# Antibody mutations at the fibronectin type-III domain of Interference hedgehog

The target is a fibronectin type-III domain of Interference hedgehog from Drosophila melanogaster. The site lies mainly on its β-strands and adjoining loops, and mixes charged, polar and aromatic side chains. The binder is an antibody Fv, with residues numbered sequentially along each chain. All structures and outcomes here are computed predictions, and none has been measured experimentally.

Target sequence: VPELLEIEEYSETAVVLHWSLASDADEHLITGYYAYYRPSSSAGEYFKATIEGAHARSFKIAPLETATMYEFKLQSFSAASASEFSALKQGRTQRP

Starting design: VH: EVQLVESGGGLVQPGGSLRLSCAASGFTFEKNAMNWVRQAPGKGLEWVSWIDKKGKFSYYADSVKGRFTISRDNAKNSLSLQMNSLRDEDTAVYYCARTNPALDHFAMDVWGQGTTVTVSS VL: DIQMTQSPSSVSASVGDRVTITCRASQGINNDFAWYQQKPGKAPKFLIYAADRLHSGVPSRFSGSGSGTDFTLTISSLQPEDFATYYCLQDLWIMVTFGGGTKVEIK

Modelled complex:
């Protein structure tokens, strides 16, 4: 189960997620990660990004709307299953 | 003029340590992530390390993880690379390079001229 | 790890020739892809980012194309100052990867 550490405000249209694992030894069980995100004001469906590689600890999400707050959650997955979600964390794109 | 200037290269024996510096000018340093990239003699380019604009997160190539430490001092517009437990294969020209977030990509748009590190017994 | 395979490793060409260099990624990388030019003893120079966007000050004879896994740099009419080694770069992730380089030599 990954822990979202920060949603880095990267550019007007992008953020970078940074996360950790409780133990690096769990990497051999992991195929990759799913990141789910949507505007914080939305009740709609989440967008999904697939992050390949158990070693990944960061990922750029783009394009996003400028000056917009998003909420994010992350889970690891294997061939058979996916972990519980991380806690939701908010982050925004930069203003012009 | 946007400029990056590396320093601190030299000759060092295997197992030794060396600290590289990169002085930045002509842009707002604290708004940019920074990289070290190296090039062994006669070889291609190899990414070494990256640090975010605030110095909160850093990432390393597997070949240097645990031996090298990237750091920055935004008050002094400087980037550093502490290199410990140096090996023959670390011999290279070391470049500092900036990532420009306005391009919305991780590619490096400005490079220094490089500083040479030679690891030899 | 994303591997970047450049070809050819070298090419000999005359001034005025059209030169094409290719780069292949080991997995899909969208348009997170760049080209660099490097002359002997000098730092790499940023040419193209986002696969097909010319960096400021780069002559229009340079062009990039491709997406996903297959990318191409084209020099429409080779000039004497274009004699250099060209590197591709994937930047899908923070941990970027360069190709092995393509040396363009004047015949």
């Amino acid at each position: 189960v990954p822990e979202l550490l920060e949603i880095e405000e990267y550019s007007e249209t992008a953020v970078v997620l940074h996360w950790s694992l409780a133990s690096d030894a769990d990497e051999h069980l992991i195929t990759g990660y799913y990141a789910y995100y949507r505007p914080s004001s939305s009740a709609g469906e989440y967008f999904k990004a697939t992050i390949e590689g158990a070693h990944a600890r960061s990922f750029k999400i783009a394009p996003l709307e400028t000056a917009t707050m998003y909420e994010f959650k992350l889970q690891s997955f294997s061939a058979a299953s996916a972990s519980e979600f991380s806690a939701l964390k908010q982050g925004r794109t930069q203003r012009p | 003029e946007v400029q990056l200037v590396e320093s601190g290269g030299g000759l060092v024996q295997p197992g030794g340590s060396l600290r590289l510096s990169c002085a930045a000018s002509g842009f707002t340093f604290e708004k940019n992530a920074m990289n070290w990239v190296r090039q062994a003699p006669g070889k291609g380019l190899e990414w070494v390390s990256w640090i975010d604009k605030k110095g909160k997160f850093s990432y390393y190539a597997d070949s240097v993880k645990g031996r090298f430490t990237i750091s920055r001092d935004n008050a002094k517009n400087s980037l550093s690379l502490q290199m410990n437990s140096l090996r023959d294969e670390d011999t290279a020209v070391y470049y500092c390079a900036r990532t420009n977030p306005a391009l919305d990509h991780f590619a490096m748009d400005v490079w220094g001229q490089g500083t040479t590190v030679t690891v030899s017994s | 790890d994303i591997q970047m395979t450049q070809s050819p490793s070298s090419v000999s060409a005359s001034v005025g020739d059209r030169v094409t260099i290719t780069c292949r990624a080991s997995q899909g990388i969208n348009n997170d892809f760049a080209w660099y030019q490097q002359k002997p003893g000098k730092a790499p120079k940023f040419l193209i980012y986002a696969a097909d966007r010319l960096h400021s000050g780069v002559p229009s004879r340079f062009s990039g194309s491709g997406s996903g896994t297959d990318f191409t740099l084209t020099i429409s009419s080779l000039q004497p100052e274009d004699f250099a080694t060209y590197y591709c770069l994937q930047d899908l992730w923070i941990m970027v990867t360069f190709g092995g380089g393509t040396k363009v030599e004047i015949k």

In the starting model, heavy-chain CDR-H2 lies against the target around Glu6, Glu8 and His18, while CDR-H3 meets target Tyr10 and Lys60. Light-chain CDR-L1 reaches target Glu52 and Lys60. Each trial is compared with the baseline, the best design up to that point.

## Heavy-chain aspartate 104 to phenylalanine

This CDR-H3 mutation is predicted to impair binding. The aspartate hydrogen-bonds to target Ser11 and Thr13, and its backbone bonds to target Lys60. A phenyl ring cannot replace a carboxylate as a partner for hydroxyl groups, which may explain the loss, although the variant cannot be positioned reliably.

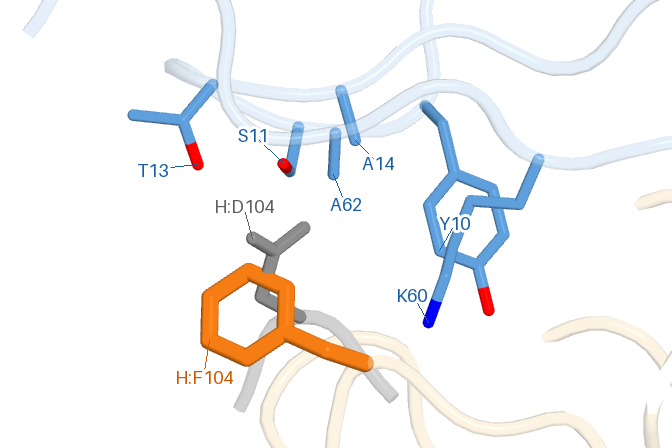
Heavy-chain aspartate 104 (gray) to phenylalanine (orange), with target residues including Ser11, Thr13 and Lys60 in blue. Only one of the repeated predictions is pictured each time, with dashes for its possible hydrogen bonds; the description keeps to bonds found in a majority of the models.

## Heavy-chain proline 101 to glutamate and phenylalanine 106 to tyrosine; light-chain tryptophan 93 to tyrosine

Together these mutations rank lower than the baseline. Heavy-chain Pro101 and Phe106 both rest against target Tyr10, the latter also against Val16 and Lys60, while light-chain Trp93 grazes target Glu52 and Phe59. Added polarity may suit these contacts poorly, but the new arrangement is uncertain and no single mutation can be blamed.

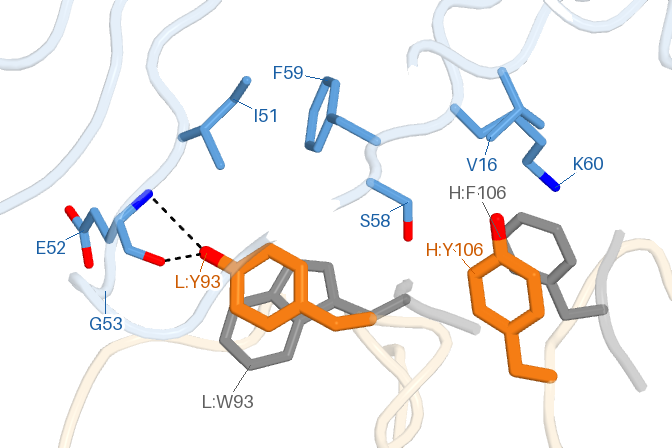
Light-chain tryptophan 93 and heavy-chain phenylalanine 106, each to tyrosine, with target Val16, Glu52, Phe59 and Lys60.

## Heavy-chain aspartate 52 to asparagine

The mutation is predicted to stabilize the complex. In CDR-H2, the aspartate places a negative charge beside target Glu8. Asparagine, similar in size but neutral, lies against that glutamate and hydrogen-bonds to it. Exchanging repulsion for a bond probably outweighs the looser fit of heavy-chain Lys56 against target Glu6. Asparagine is carried forward.

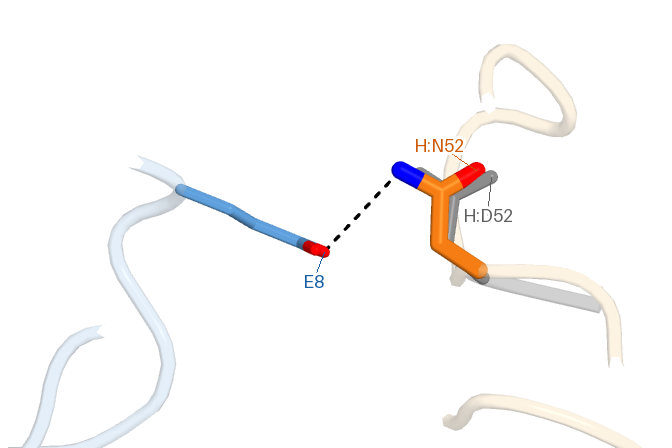
Heavy-chain aspartate 52 to asparagine, beside target Glu8.

## Heavy-chain tyrosine 59 to leucine

With leucine at this CDR-H2 position, the design ranks far worse. The tyrosine sits against target His18 and Ser58, hydrogen-bonding to His18 and the backbone of Arg57. Leucine is branched and has no hydroxyl, but its placement is too uncertain to show whether lost contacts or an awkward fit is responsible.

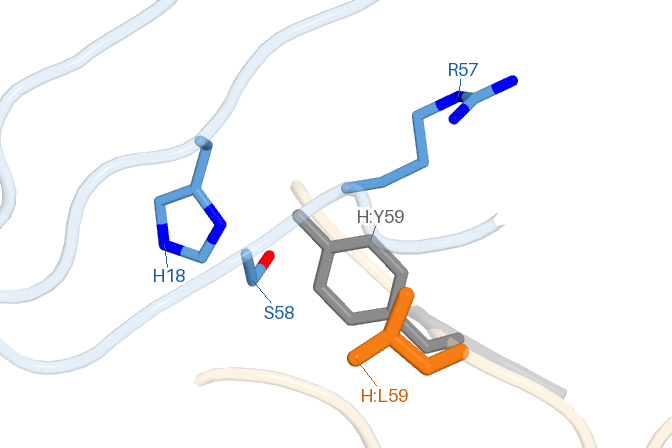
Heavy-chain tyrosine 59 to leucine, with target His18, Arg57 and Ser58.

## Light-chain methionine 95 to glutamate

This CDR-L3 mutation is predicted to improve binding greatly. Methionine has no persistent contact with the target, and glutamate only brushes target Ser58, while light-chain Trp93 loses contact with target Glu52. Longer-range attraction to target Arg57 or Lys60 is conceivable, but the direct contacts do not explain the gain. Glutamate joins the baseline.

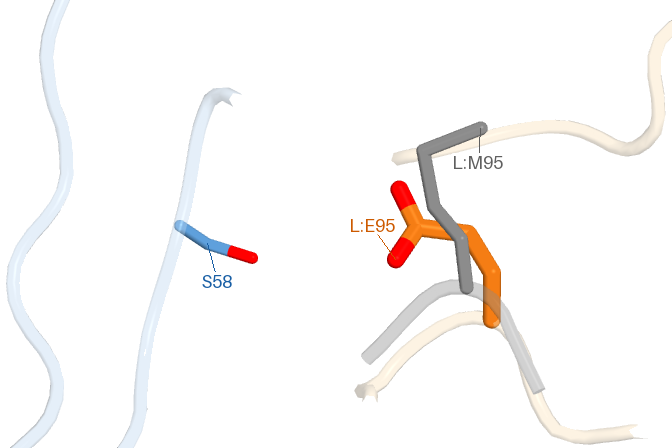
Light-chain methionine 95 to glutamate, near target Ser58.

## Heavy-chain phenylalanine 57 to alanine

The alanine variant ranks lower. In CDR-H2 the phenyl ring spans target Leu5, Glu6 and His18, whereas a methyl group reaches only His18. Target Glu6 gains a hydrogen bond from heavy-chain Asn52, but its salt bridge with heavy-chain Lys56 gives way to simple contact. These adjustments apparently fail to compensate for the ring.

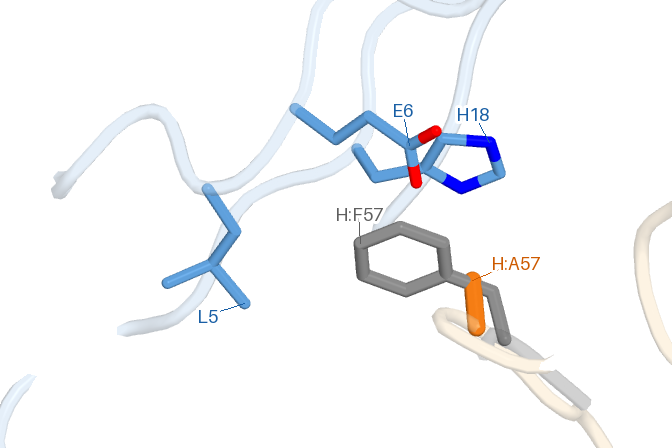
Heavy-chain phenylalanine 57 to alanine, with target Leu5, Glu6 and His18.

## Heavy-chain phenylalanine 57 to tyrosine, aspartate 104 to serine and histidine 105 to alanine

This combination is predicted to destabilize the complex substantially. Heavy-chain Tyr57 retains the contacts of phenylalanine, and Ala105 keeps the backbone hydrogen bond to target Tyr10. The shorter heavy-chain Ser104, however, loses the bonds to target Ser11, Thr13 and Lys60. That loss is the likeliest cause, though the trial does not isolate it.

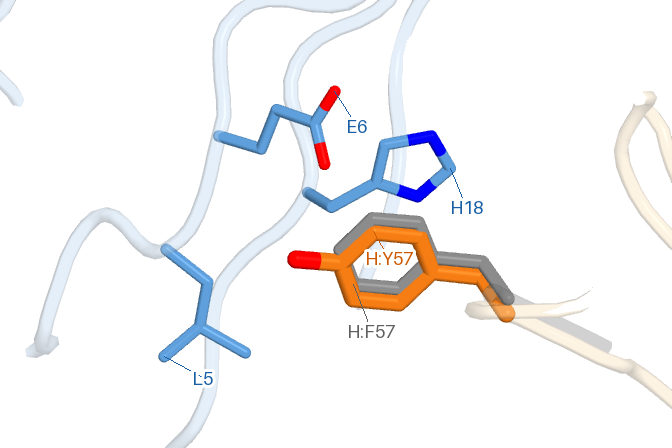
Heavy-chain phenylalanine 57 to tyrosine, with target Leu5, Glu6 and His18.

## Heavy-chain lysine 56 to tyrosine

Tyrosine here ranks worse than the baseline. The CDR-H2 lysine forms a salt bridge with target Glu6, a residue with which the neutral ring makes only marginal contact. The result suggests that complementary charge is more useful here than aromatic surface.

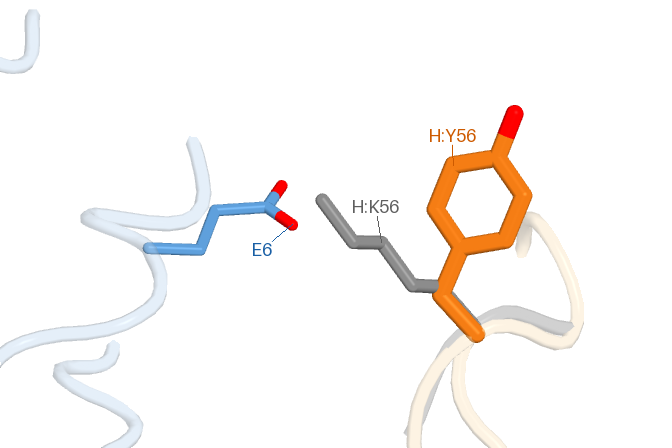
Heavy-chain lysine 56 to tyrosine, beside target Glu6.

## Heavy-chain lysine 56 to glutamine, tyrosine 59 to serine and aspartate 104 to glycine

These mutations are jointly predicted to impair binding. Glutamine gives up the salt bridge to target Glu6, and serine loses the tyrosine's contacts with target His18, Arg57 and Ser58. Glycine preserves the backbone bond to target Lys60 but has no side chain for Ser11 and Thr13. The cost cannot be apportioned among them.

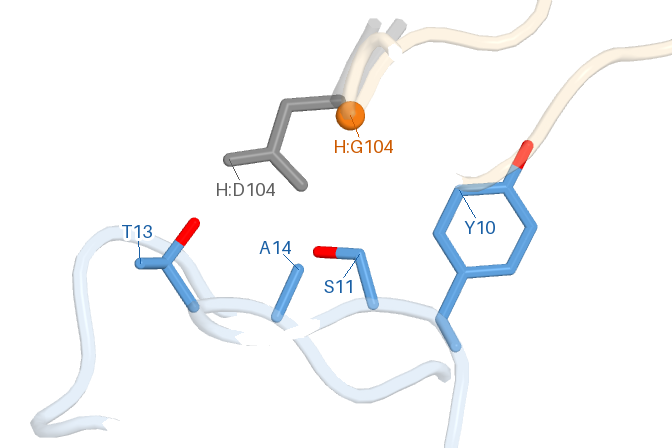
Heavy-chain aspartate 104 to glycine, with target Tyr10, Ser11, Thr13 and Ala14.

## Heavy-chain tyrosine 59 to lysine and aspartate 104 to glutamate; light-chain aspartate 32 to glutamine

The resulting design ranks far lower. Heavy-chain Lys59 replaces the tyrosine's contacts with a hydrogen bond to target Ser58, while heavy-chain Glu104 keeps the aspartate's bonds and presses against target Ser11. Light-chain Gln32 reduces the salt bridge with target Lys60 to a hydrogen bond. The lost charge pair, or a new positive charge near target Arg57, could contribute, but neither is tested alone.

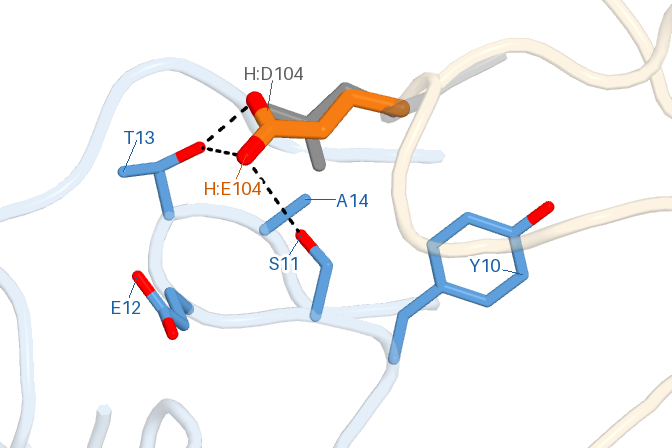
Heavy-chain aspartate 104 to glutamate, with the target segment from Tyr10 to Ala14.

## Heavy-chain tyrosine 59 to glycine

Glycine leaves the ranking essentially unchanged. Contacts with target His18, Arg57 and Ser58 disappear, while light-chain Trp93 gains contact with target Glu52. The tyrosine stays in the baseline but appears dispensable. The earlier penalty for leucine may therefore reflect poor fit, although that trial preceded the addition of light-chain Glu95.

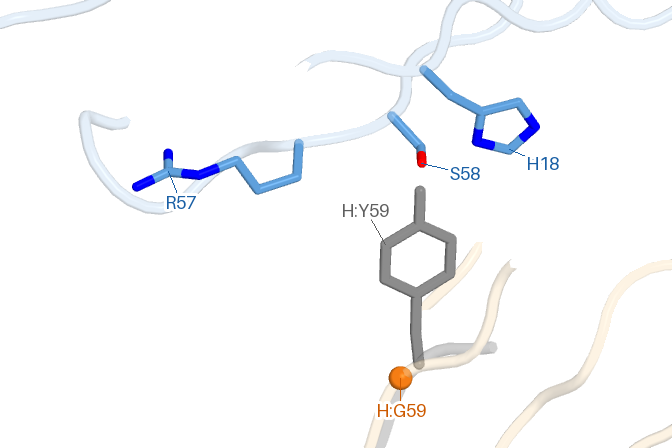
Heavy-chain tyrosine 59 to glycine, with target His18, Arg57 and Ser58.

## Heavy-chain proline 101 to leucine; light-chain aspartate 32 to methionine and glutamate 95 to arginine

This set is predicted to impair binding severely. Leucine maintains the proline's contact with target Tyr10, but methionine forfeits the salt bridge to target Lys60. Arginine loses the glancing contact with target Ser58, and light-chain Trp93 no longer rests on target Ile51 and Ala56. A more positive light chain may suit the basic part of the site poorly, though the individual effects are unresolved.

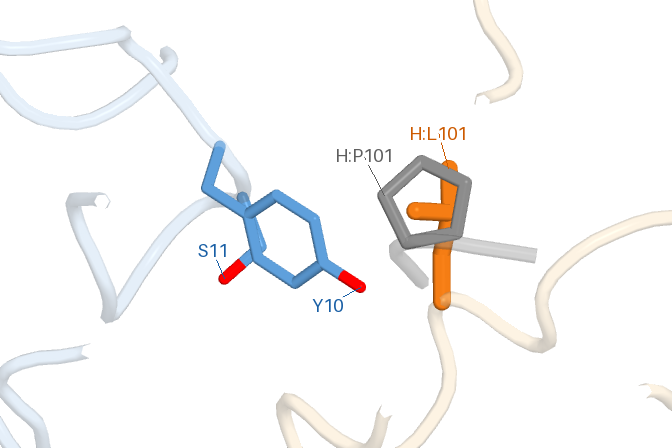
Heavy-chain proline 101 to leucine, near target Tyr10 and Ser11.

## Heavy-chain histidine 105 to tyrosine; light-chain leucine 92 to tyrosine and valine 96 to glutamine

The combined variant ranks higher. In CDR-L3, light-chain Tyr92 meets target Phe59, where leucine had no lasting contact, and position 96 remains unengaged. Heavy-chain Tyr105 keeps the backbone bond to target Tyr10, while its neighbour Asp104 settles against target Thr13 and Ala14. Either the aromatic pairing or the closer fit of CDR-H3 could help, so credit belongs to the group. All three mutations are carried forward.

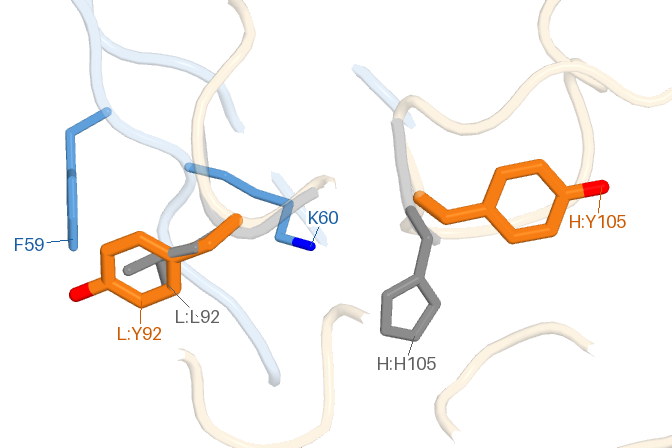
Heavy-chain histidine 105 and light-chain leucine 92, each to tyrosine, with target Phe59 and Lys60.

## Light-chain tryptophan 93 to lysine

Predicted binding is about the same with lysine. The CDR-L3 tryptophan covers target Ile51, Ala56 and Phe59, whereas lysine finds no stable partner. The contacts do not explain why losing this hydrophobic surface is tolerated. The baseline keeps tryptophan.

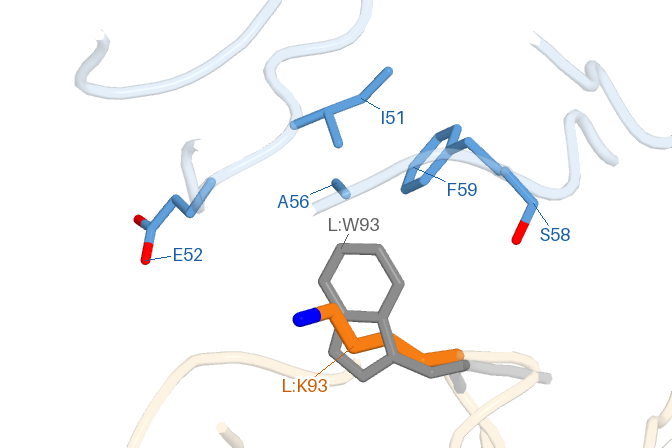
Light-chain tryptophan 93 to lysine, with target Ile51, Ala56 and Phe59.

## Heavy-chain leucine 103 to phenylalanine

This variant ranks roughly level with the baseline and is not adopted. The CDR-H3 leucine only skims target Tyr10, and phenylalanine makes no sustained contact, consistent with a peripheral position that has little to gain or lose.

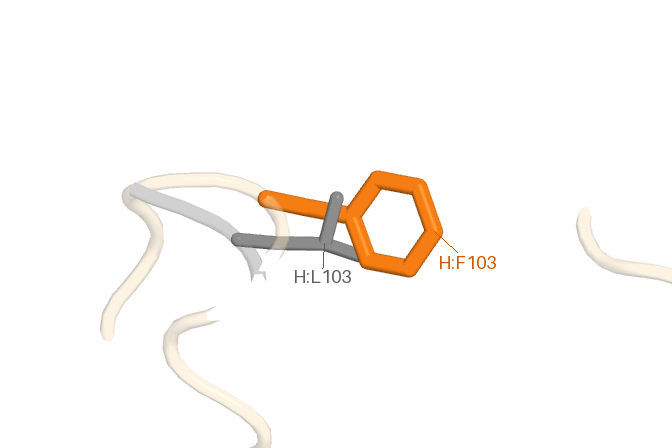
Heavy-chain leucine 103 to phenylalanine, with no target residue near enough to be shown.

## Heavy-chain asparagine 52 to serine

Serine is predicted to destabilize the complex markedly. Asparagine lies against target Glu8 and hydrogen-bonds to it, but the shorter serine scarcely reaches it. Taken with the aspartate comparison, this suggests that neutrality is insufficient and that the position needs a donor of adequate length.

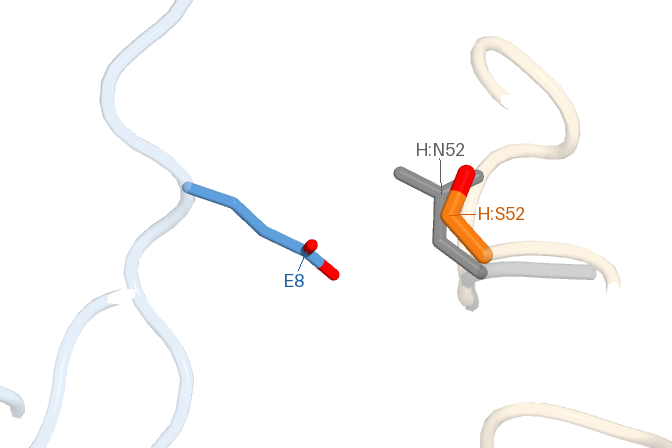
Heavy-chain asparagine 52 to serine, beside target Glu8.

## Heavy-chain phenylalanine 106 to valine

The design ranks much lower with valine. The CDR-H3 phenylalanine fits against target Tyr10, Val16 and Lys60, of which valine retains only Lys60. Light-chain Trp93 gains contact with target Glu52, but this apparently cannot offset the uncovered hydrophobic patch.

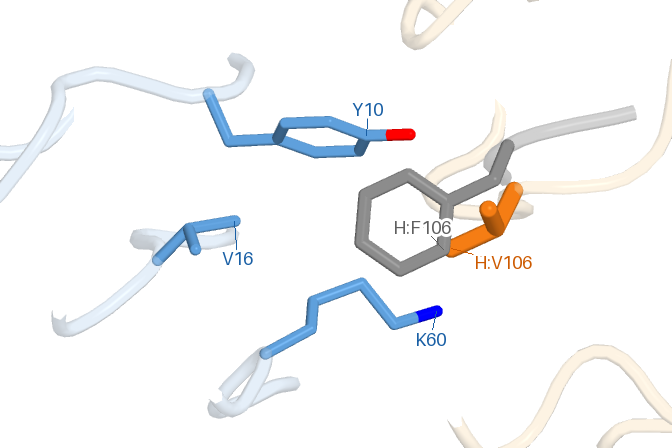
Heavy-chain phenylalanine 106 to valine, with target Tyr10, Val16 and Lys60.

## Heavy-chain phenylalanine 106 to leucine

Leucine ranks far worse than the baseline. It reaches target Tyr10 and Lys60 but misses Val16. Heavy-chain Asp104 also loses contact with target Ala14, while light-chain Trp93 again picks up target Glu52. Since both aliphatic replacements fare badly, the ring's reach and flat shape probably matter beyond hydrophobicity alone.

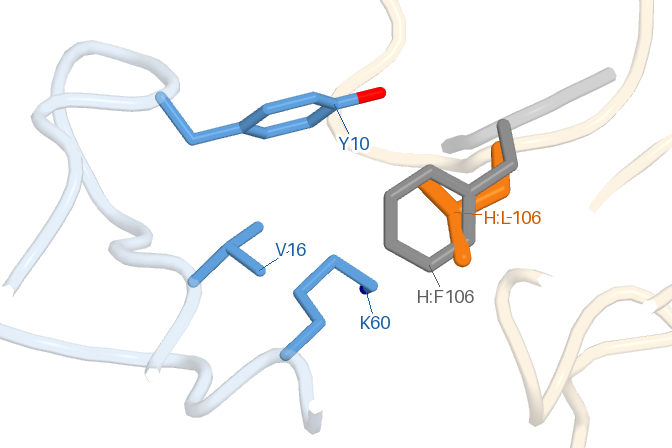
Heavy-chain phenylalanine 106 to leucine, with target Tyr10, Val16 and Lys60.

## The final design and the preferences of the site

The best design of the series carries heavy-chain Asn52 and Tyr105 with light-chain Tyr92, Glu95 and Gln96. It ranks far higher than the start, and its interface is modelled with confidence.

Final design: VH: EVQLVESGGGLVQPGGSLRLSCAASGFTFEKNAMNWVRQAPGKGLEWVSWINKKGKFSYYADSVKGRFTISRDNAKNSLSLQMNSLRDEDTAVYYCARTNPALDYFAMDVWGQGTTVTVSS VL: DIQMTQSPSSVSASVGDRVTITCRASQGINNDFAWYQQKPGKAPKFLIYAADRLHSGVPSRFSGSGSGTDFTLTISSLQPEDFATYYCLQDYWIEQTFGGGTKVEIK

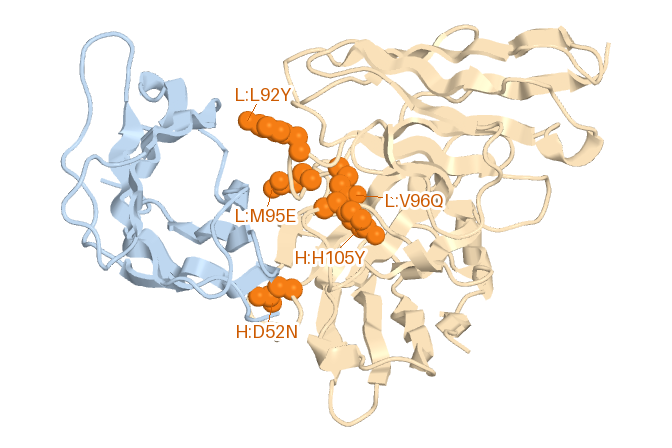
The final complex, with the target in pale blue, the binder in pale orange and side chains that differ from the start as orange spheres.

The predictions favor a binder that combines aromatic contacts with locally matched polar groups. Heavy-chain Phe106 covers target Tyr10 and Val16, and heavy-chain Phe57 spans target Leu5, Glu6 and His18. The acidic strand is best met by a neutral amide at heavy-chain 52, facing target Glu8, and a positive charge at heavy-chain 56, facing target Glu6. Heavy-chain Asp104 suits the hydroxyls of target Ser11 and Thr13.

On the light chain, Glu95 is strongly favored despite its scant contact. Support for light-chain Asp32 opposite target Lys60, and light-chain Tyr92 against target Phe59, comes only from combined mutations. Heavy-chain Gly59 and Phe103 and light-chain Lys93 are each tolerated, so visible contact is an imperfect guide to importance. Within the heavy chain, the predictions argue against shrinking the rings at 57 or 106, an acidic or shorter side chain at 52, removing the charge at 56, leucine at 59 and phenylalanine at 104.